The site on this Nudix hydrolase domain-containing protein, from the Patescibacteria group, poses a problem of mixed charge. Glutamates crowd a helix and the loops nearby, with lysines, arginines and some aliphatic and aromatic side chains among them. A binder has to compensate the charged groups for the water it displaces while also fitting the nonpolar patches between them.

Target sequence: MQNETSAGGVIVAEKNHELHVLLLKDKNGKWTFPKGLIEIGEKREVTATREISEEVGLKNLKLIAPLAPATYLYRWEGKLKKKTVHYYLFKGKGTELPTPQTEEGILQVRWIPFSEAEKIIGYPQTNKKLLRETMELLLTRHVIPPPRL

Starting binder, a 126-residue nanobody (VHH): QVQLQESGGGLVMTGGSLRLSCAVSGRTLRRFIIAWFRQAPGKEREFVSGMRWGGDNTYSADSVKDRFTISRDKTKNTVYLQMNSLKPEDTAVYYCAAISRRYWDGFYNPKNADYWGQGTQVTVSS

Folding the sequences together gives this model.
Amino acid sequence: MQNETSAGGVIVAEKNHELHVLLLKDKNGKWTFPKGLIEIGEKREVTATREISEEVGLKNLKLIAPLAPATYLYRWEGKLKKKTVHYYLFKGKGTELPTPQTEEGILQVRWIPFSEAEKIIGYPQTNKKLLRETMELLLTRHVIPPPRL
Amino acid sequence: QVQLQESGGGLVMTGGSLRLSCAVSGRTLRRFIIAWFRQAPGKEREFVSGMRWGGDNTYSADSVKDRFTISRDKTKNTVYLQMNSLKPEDTAVYYCAAISRRYWDGFYNPKNADYWGQGTQVTVSS
């Protein structure tokens, strides 16, 4: 049975005293996260780190936590197929310059202010949930200060 | 840039065999699945078989999985499709394609491939 499981990363960093998230623009012109197929015998978090390095060139990454997986169901040749992407939250360095892997159709890679990310994000049913979970997790784990009362 | 060139097509009798070759080049081939698609007259391109350049994982459509075998020779930068027990319904133009592992989430969708060869005709006579 073919394995249609991928892993990817949501990378956050402080830049200009503001939280940023790293987004790439895929070949469809949509802003999204780095991800790719899990190799046989590869742990999901290792895949996530590798795909970030290979797709967007970032190396200064600290794993914070897993995020909820993104699951897609589709029917092909009368069979129900499931695609799952296992995302991980990383802390990066906002001063690190990303480099798009253009041979794979990655058009741009940018640090986007987190406050603007939901406005521009593609594939919103999945990616907006990832952004919101990221913020909740950063606050809960005290990676950023809780809001004042 | 990834470049691909097919060869090895031709005319063959029902029950016969052919071996297709796909010569590949590119700086990041390990990032790609190299796949064979085919297109019969009046039909859409359909997935036949594929494999990762940088690994041993192979993928095959159910209609060919017992008859076709995909392999590669890294020293010759070539992917092969060994086609056995050929049937008239295997008649098609066969295309080699390269699909980034980022976009290979529906192995059967030719829209995910960014690089294509020119095609080689396979004709199976009854």

All structures and effects on binding described here came from a structure prediction model, not from laboratory measurement. Residues are numbered sequentially along each chain, without an antibody numbering scheme. In each round, a script chose mutations in the binder and applied them to the best design so far.

## Round 1: Y103R/G106R

Y103R/G106R put two arginines into CDR3. Y103 had rested against target D26 and K27 and hydrogen-bonded to the target backbone at K27 and G105, while G106 only grazed target Y74. Upon this double mutation, the complex was predicted to form far less readily, and the pair was dropped. The variant could not be placed reliably on the target. Losing the tyrosine's contacts or crowding the glycine's position could each have been responsible.

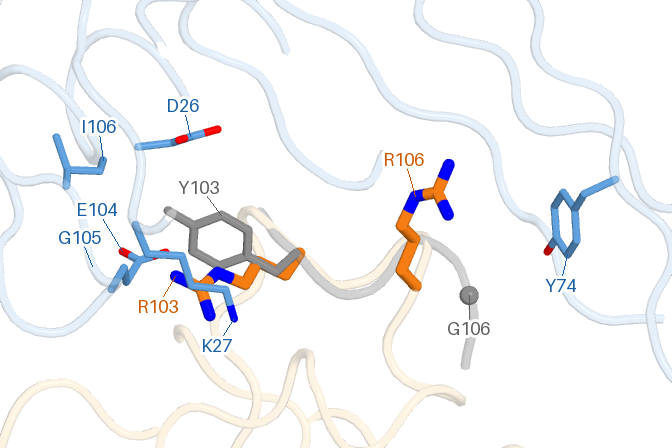
Y103R/G106R laid onto the earlier design's pose, with old side chains in gray, new ones in orange and target residues, including D26, K27 and Y74, in blue. Each close-up shows one of several predicted models, with close polar atoms joined by dashes; a bond that most other predictions lack is treated as absent in the text.

## Round 2: W104F

W104F shrank a CDR3 aromatic that lay against target L37. The variant was no different from the best design so far in predicted binding and was not kept. Phenylalanine still met target L37 and also touched target E4, suggesting that a smaller ring could cover this patch.

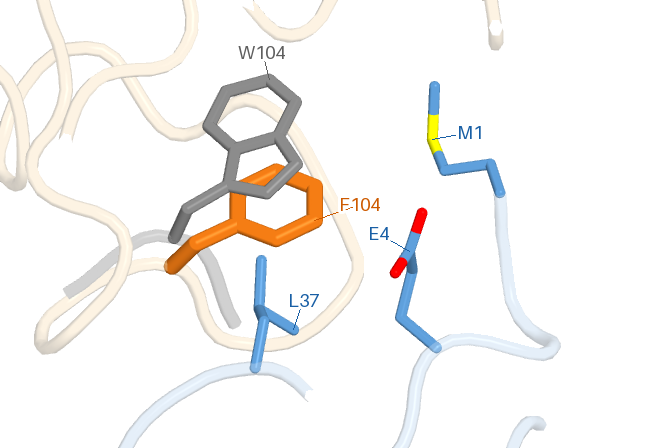
W104F beside target M1, E4 and L37.

## Round 3: T28R

T28R replaced a CDR1 threonine that hydrogen-bonded to target E103. Predicted affinity after T28R stood above that of the best design so far, and the mutation was carried forward. The arginine lay against target Q101, while the binder's neighboring R27 gained a salt bridge to target E103. Extra positive charge probably suited this acidic loop, with part of the benefit coming through the neighbor.

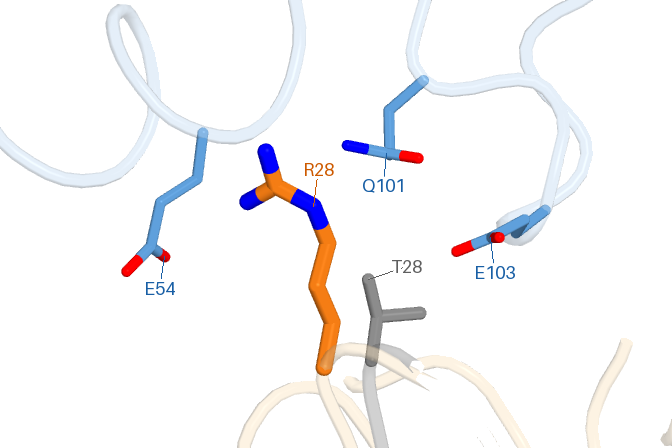
T28R with target E54, Q101 and E103.

## Round 4: R31S/F107W

R31S/F107W changed two loops. In CDR1, R31 had formed salt bridges with target E51, E54 and E104, and in CDR3, F107 had brushed target W76. In silico, the pair sharply lowered affinity for the target, and it was discarded. Serine hydrogen-bonded to target E104 but could not replace the salt bridges. Tryptophan settled against target W76, and binder D105 lost contact with target Y74. The missing charge was a likely cause, although this round did not separate the mutations.

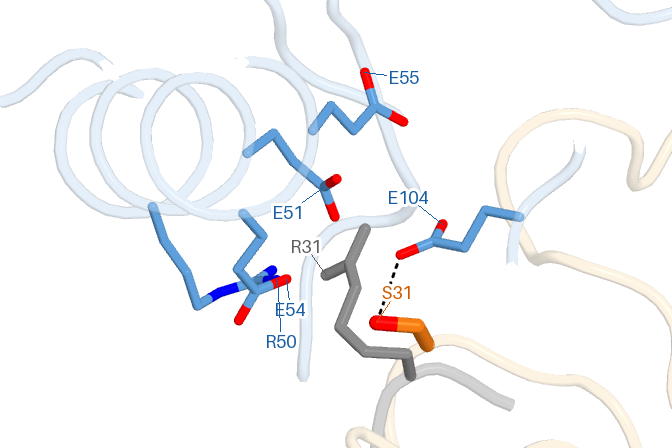
R31S with target R50, E51, E54, E55 and E104.

## Round 5: R102P

R102P removed a CDR3 arginine that paired with target E55, lay against target L24 and K35, and hydrogen-bonded to the backbone of target F33. Its own backbone also bonded to target K35. Upon R102P, the modelled complex formed far less readily, so arginine stayed. No dependable binding geometry emerged. Proline has neither the charge nor the reach of arginine and also restricts the backbone, any of which could have disrupted the fit.

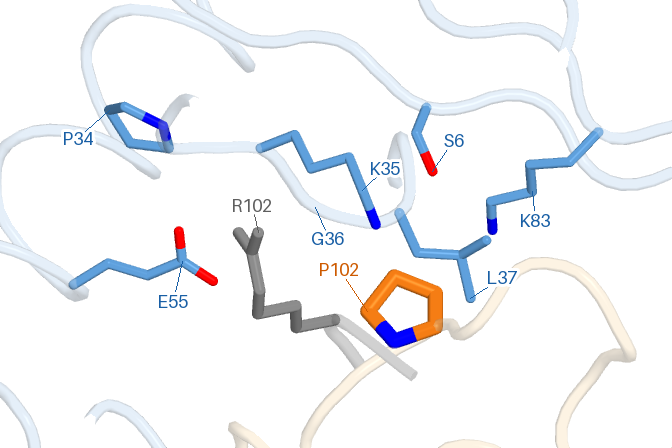
R102P laid onto the earlier design's pose, near target P34, K35, L37 and E55.

## Round 6: Y108T

Y108T replaced a CDR3 tyrosine that made only glancing contact with target W76. The variant was predicted to be a weaker binder than the best design so far and was set aside. Threonine touched target W76 and hydrogen-bonded to it, so the local contacts did not explain the decline. Elsewhere, binder R27 lost its salt bridge to target E103, which may have contributed.

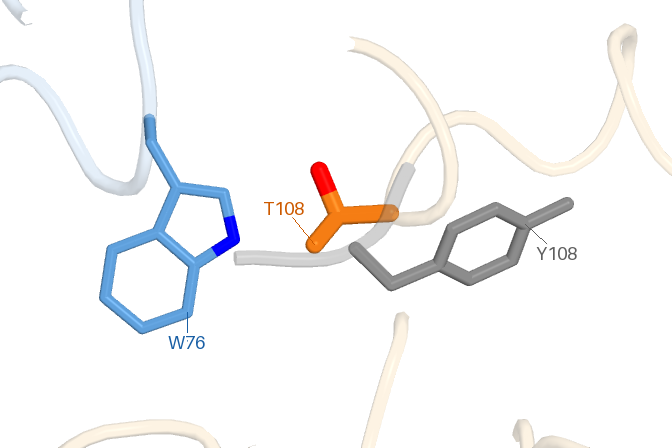
Y108T beside target W76.

## Round 7: S100V/D105R

S100V/D105R altered two CDR3 residues. S100 had touched and hydrogen-bonded to target E104, and D105 had leaned on target Y74. Computed affinity afterward stood far below that of the best design so far, and neither mutation was kept. There was no trustworthy pose from which to read contacts. An arginine near target K35 and K83 may have been repelled, or the branched valine may have fitted poorly.

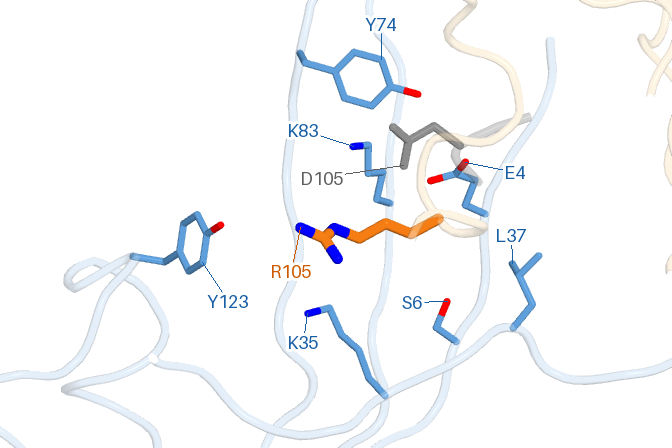
D105R amid target residues including K35, Y74 and K83.

## Round 8: S100A

S100A removed the hydroxyl from the CDR3 serine that hydrogen-bonded to target E104. In silico, the mutation raised affinity for the target, and it joined T28R in the best design so far. Alanine stayed against target E104 without the hydrogen bond, and binder Y103 gained contact with target G105. The serine's bond may have been worth less than the cost of stripping water from its hydroxyl, or alanine may have let the loop settle more closely.

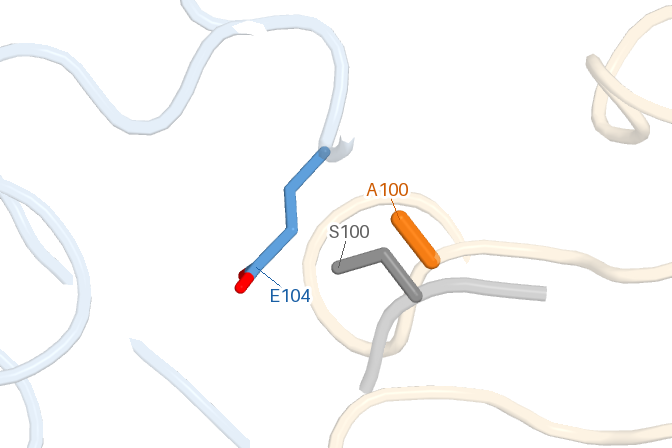
S100A beside target E104.

## Round 9: R28Y/G106A

R28Y/G106A changed CDR1 and CDR3. By this stage R28 touched target Q101, hydrogen-bonded to the backbone of target E54 and formed a salt bridge with target E104, whereas G106 had no consistent partner. Upon these mutations, the complex was predicted to form far less readily, and both were dropped. The model found no convincing placement. Tyrosine could not have kept the salt bridge, but the CDR3 loop may also have depended on a backbone shape that favors glycine.

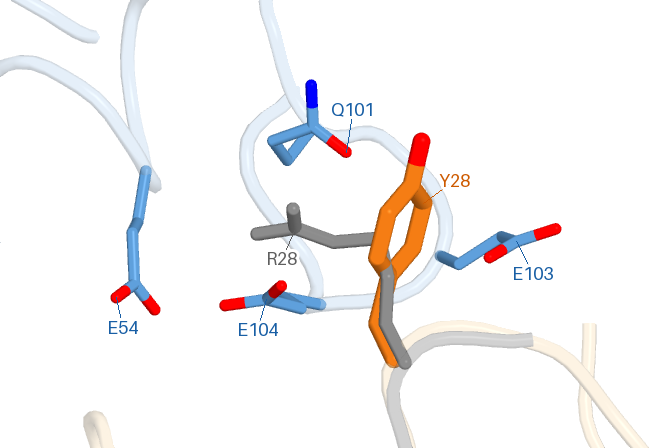
R28Y laid onto the earlier design's pose, with target E54, Q101, E103 and E104.

## Round 10: K111S

K111S shortened a CDR3 lysine that scarcely reached target K27. The variant was about equal to the best design so far in predicted binding, and lysine was retained. Serine was just as peripheral, although binder Y59 picked up a contact with target M1. The side chain at this position appeared to contribute little.

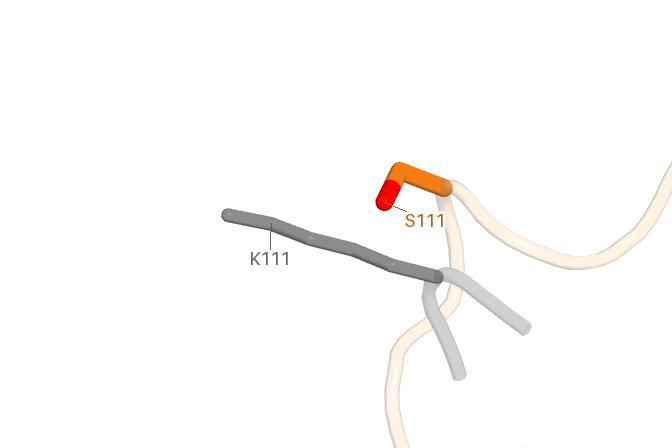
K111S, with no target residue close enough to be drawn.

## Round 11: F107M/D114L

F107M/D114L changed two CDR3 residues: F107, which now rested on target W76, and D114, which formed a salt bridge with target K27. Predicted affinity afterward stood above that of the best design so far, and both mutations were carried forward. Methionine kept the contact with target W76, while leucine lay against target K27, E104 and G105. A backbone hydrogen bond to target K27 passed from binder N112 to K111, and binder R102 stopped packing against target K35. Replacing a carboxylate near target E104 with a nonpolar group plausibly helped, but neither mutation was tested alone.

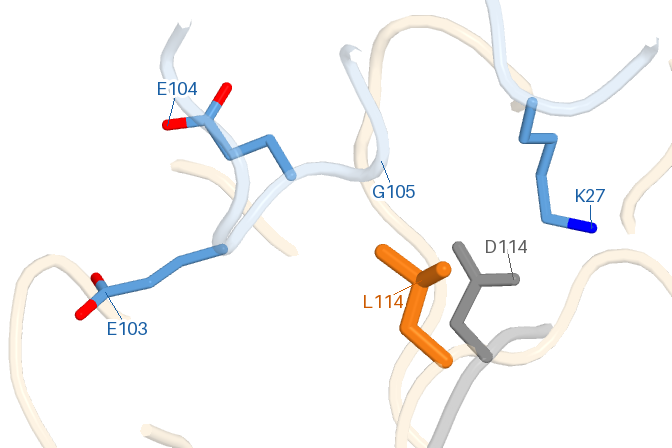
D114L with target K27, E103, E104 and G105.

## Round 12: R102E

R102E reversed the charge of the CDR3 arginine that paired with target E55, touched target L24 and bonded to the backbone of target F33. In silico, it greatly lowered affinity and was rejected. Glutamate formed a salt bridge with target K35 but sat close to the like charge of target E55, and binder Y103 lost its hydrogen bond to target G105. Together with R102P, this suggested that the pocket favored a long, positive hydrogen-bond donor despite the nearby lysine.

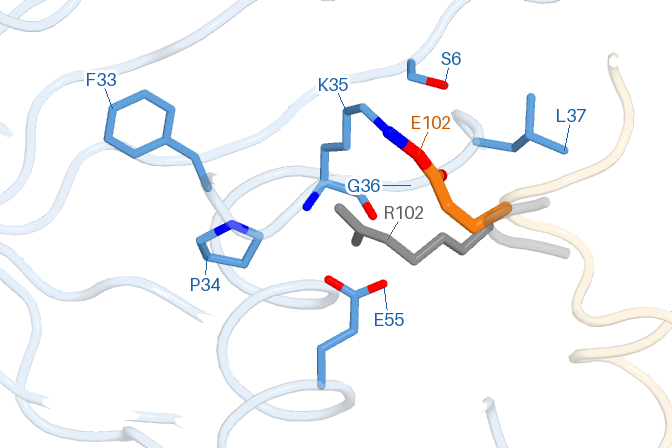
R102E amid target residues including F33, K35 and E55.

## Round 13: Y115V

Y115V replaced the tyrosine at the end of CDR3, which hydrogen-bonded to the backbone of target E103. Upon Y115V, the modelled complex formed about as readily, and the mutation was not adopted. Valine made no lasting contact with the target. The lost bond was probably worth little, as is common where water can take over.

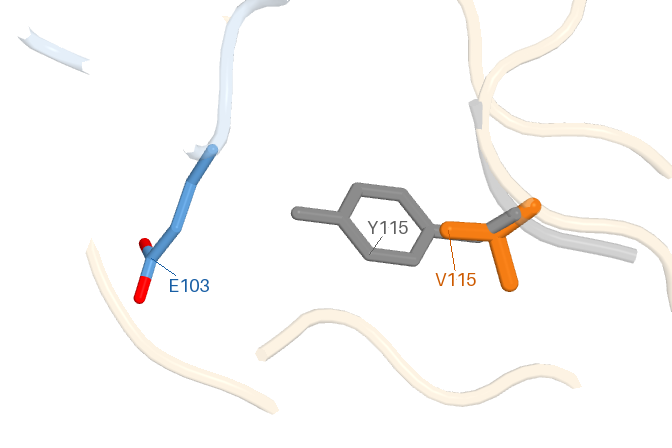
Y115V beside target E103.

## Round 14: R31I

R31I placed a nonpolar side chain in CDR1, where arginine bridged to target E51, E54 and E104. The variant was predicted to be a much weaker binder than the best design so far and was discarded. Isoleucine kept only packing against target E104. Binder R27 and R28 also lost their salt bridges, and Y115 its hydrogen bond. Binder R101 gained a bridge to target E51, evidently without compensating. This single mutation suggested that R31 both engaged the acidic cluster and steadied its CDR1 neighbors.

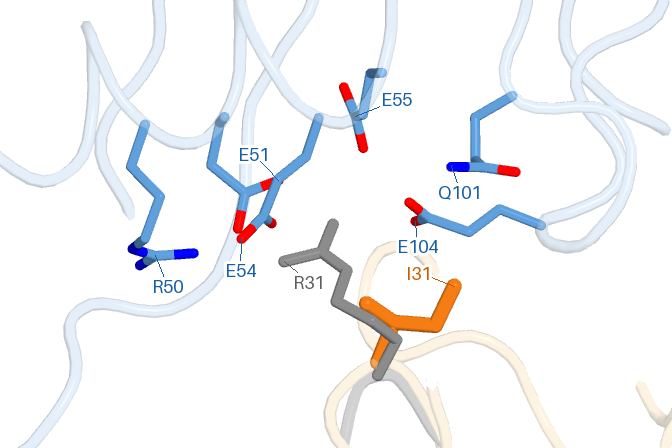
R31I amid target residues including E51, E54 and E104.

## Round 15: G54Y

G54Y added a large ring to CDR2, where glycine had only skimmed target E39. Computed affinity after G54Y stood roughly level with that of the best design so far, so glycine remained. Tyrosine lay against target E39, but covering a charged side chain with a ring apparently brought no net gain.

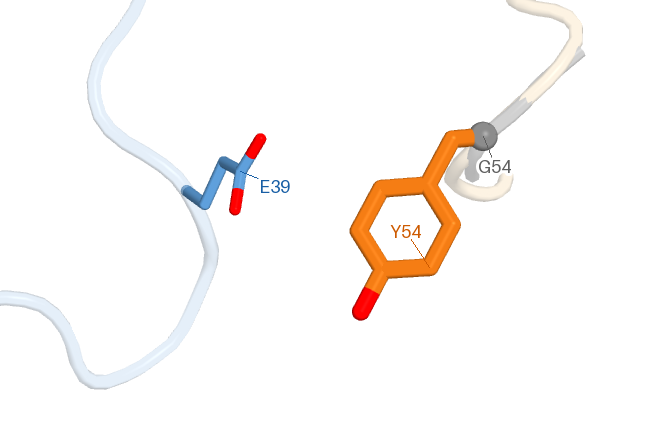
G54Y beside target E39.

## Round 16: Y108H

Y108H exchanged one ring for another at a CDR3 position that now contacted target E77. In silico, it left affinity essentially unaltered and was not kept. Histidine rested against target W76 and hydrogen-bonded to the backbone of target R75. Considered alongside Y108T, this hinted that a flat ring suited the position better than a short, branched side chain.

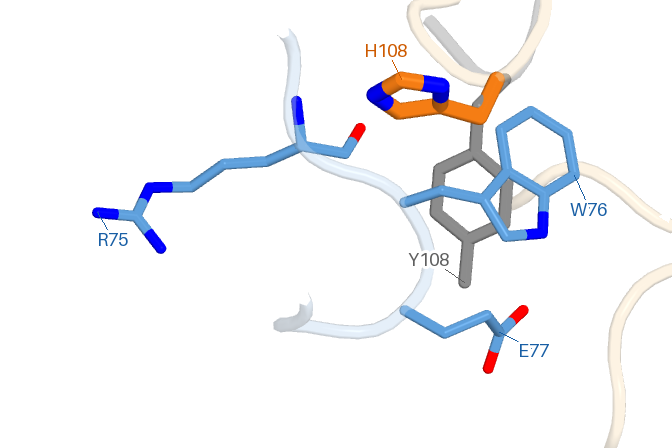
Y108H with target R75, W76 and E77.

## Round 17: R31K/T58V

R31K/T58V changed the CDR1 arginine that paired with target E51, E54 and E104, along with a CDR2 threonine that had no regular contact. Upon these mutations, the complex was predicted to form about as readily, and the best design so far was unchanged. Lysine reproduced the arginine's salt bridges, valine stayed off the target, and binder R101 gained a bridge to target E51. Positive charge on a long side chain therefore seemed more important here than arginine's particular shape.

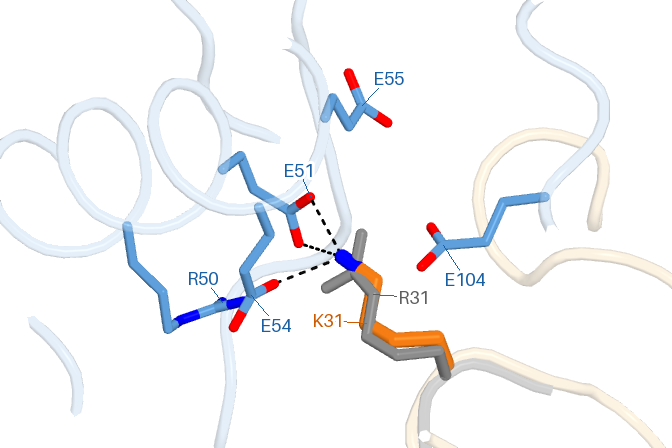
R31K with target R50, E51, E54, E55 and E104.

## Round 18: R31P/Y108W

R31P/Y108W replaced the same salt-bridging CDR1 arginine and enlarged the CDR3 ring next to target E77. The variant was predicted to be a far weaker binder than the best design so far and was dropped. Proline touched only target E104, and binder R27 lost its bridge to target E103. Tryptophan met target W76 and the backbone of target R75, as histidine had. Binder N57, D62 and R101 gained contacts with target E4, K79 and E51, respectively. The other R31 variants pointed to the lost charge as the likely cause, though a cost from tryptophan could not be excluded.

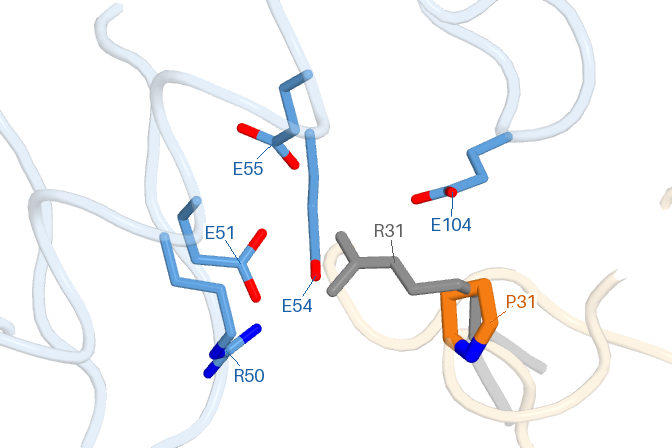
R31P with target R50, E51, E54, E55 and E104.

## The final design and what the target favors

The best design overall came from round 11 and carried T28R/S100A/F107M/D114L. It was predicted to bind far better than the starting nanobody, and its interface was modelled with confidence.

Final sequence: QVQLQESGGGLVMTGGSLRLSCAVSGRRLRRFIIAWFRQAPGKEREFVSGMRWGGDNTYSADSVKDRFTISRDKTKNTVYLQMNSLKPEDTAVYYCAAIARRYWDGMYNPKNALYWGQGTQVTVSS

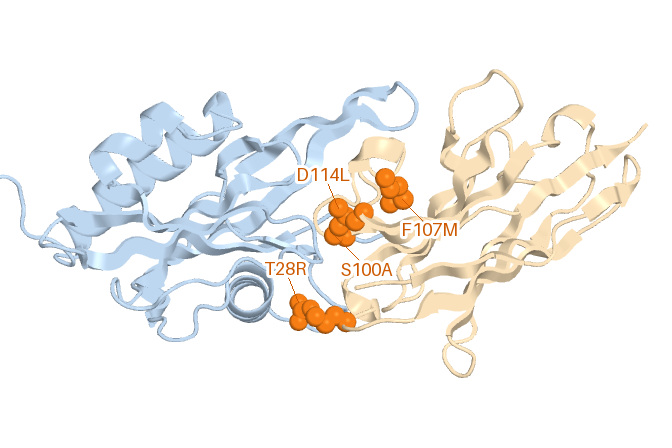
The whole final complex, with the target in pale blue, the binder in pale orange and the side chains that differ from the start as orange spheres.

Above all, the predictions favored long, positive side chains facing the target's glutamates. Binder position 31 needed arginine or lysine to engage target E51, E54 and E104, and position 102 did best with arginine reaching target E55 and the backbone of F33. Arginine also improved on threonine at position 28, where it worked alongside binder R27 on the target loop bearing E103 and E104.

Around these charges, the predictions favored close nonpolar packing: alanine at binder position 100 against target E104 and, as a pair, methionine at 107 on target W76 with leucine at 114 on target K27, E104 and G105. Tryptophan or phenylalanine served at binder position 104, and tyrosine or histidine at 108. The mutations tried at binder positions 54, 111 and 115 made little difference.

The predictions argued against removing the charge at binder position 31, placing proline or glutamate at 102, and using threonine at 108. They also supported leaving binder Y103, D105 and G106 alone, though less firmly, because each was changed only together with another residue.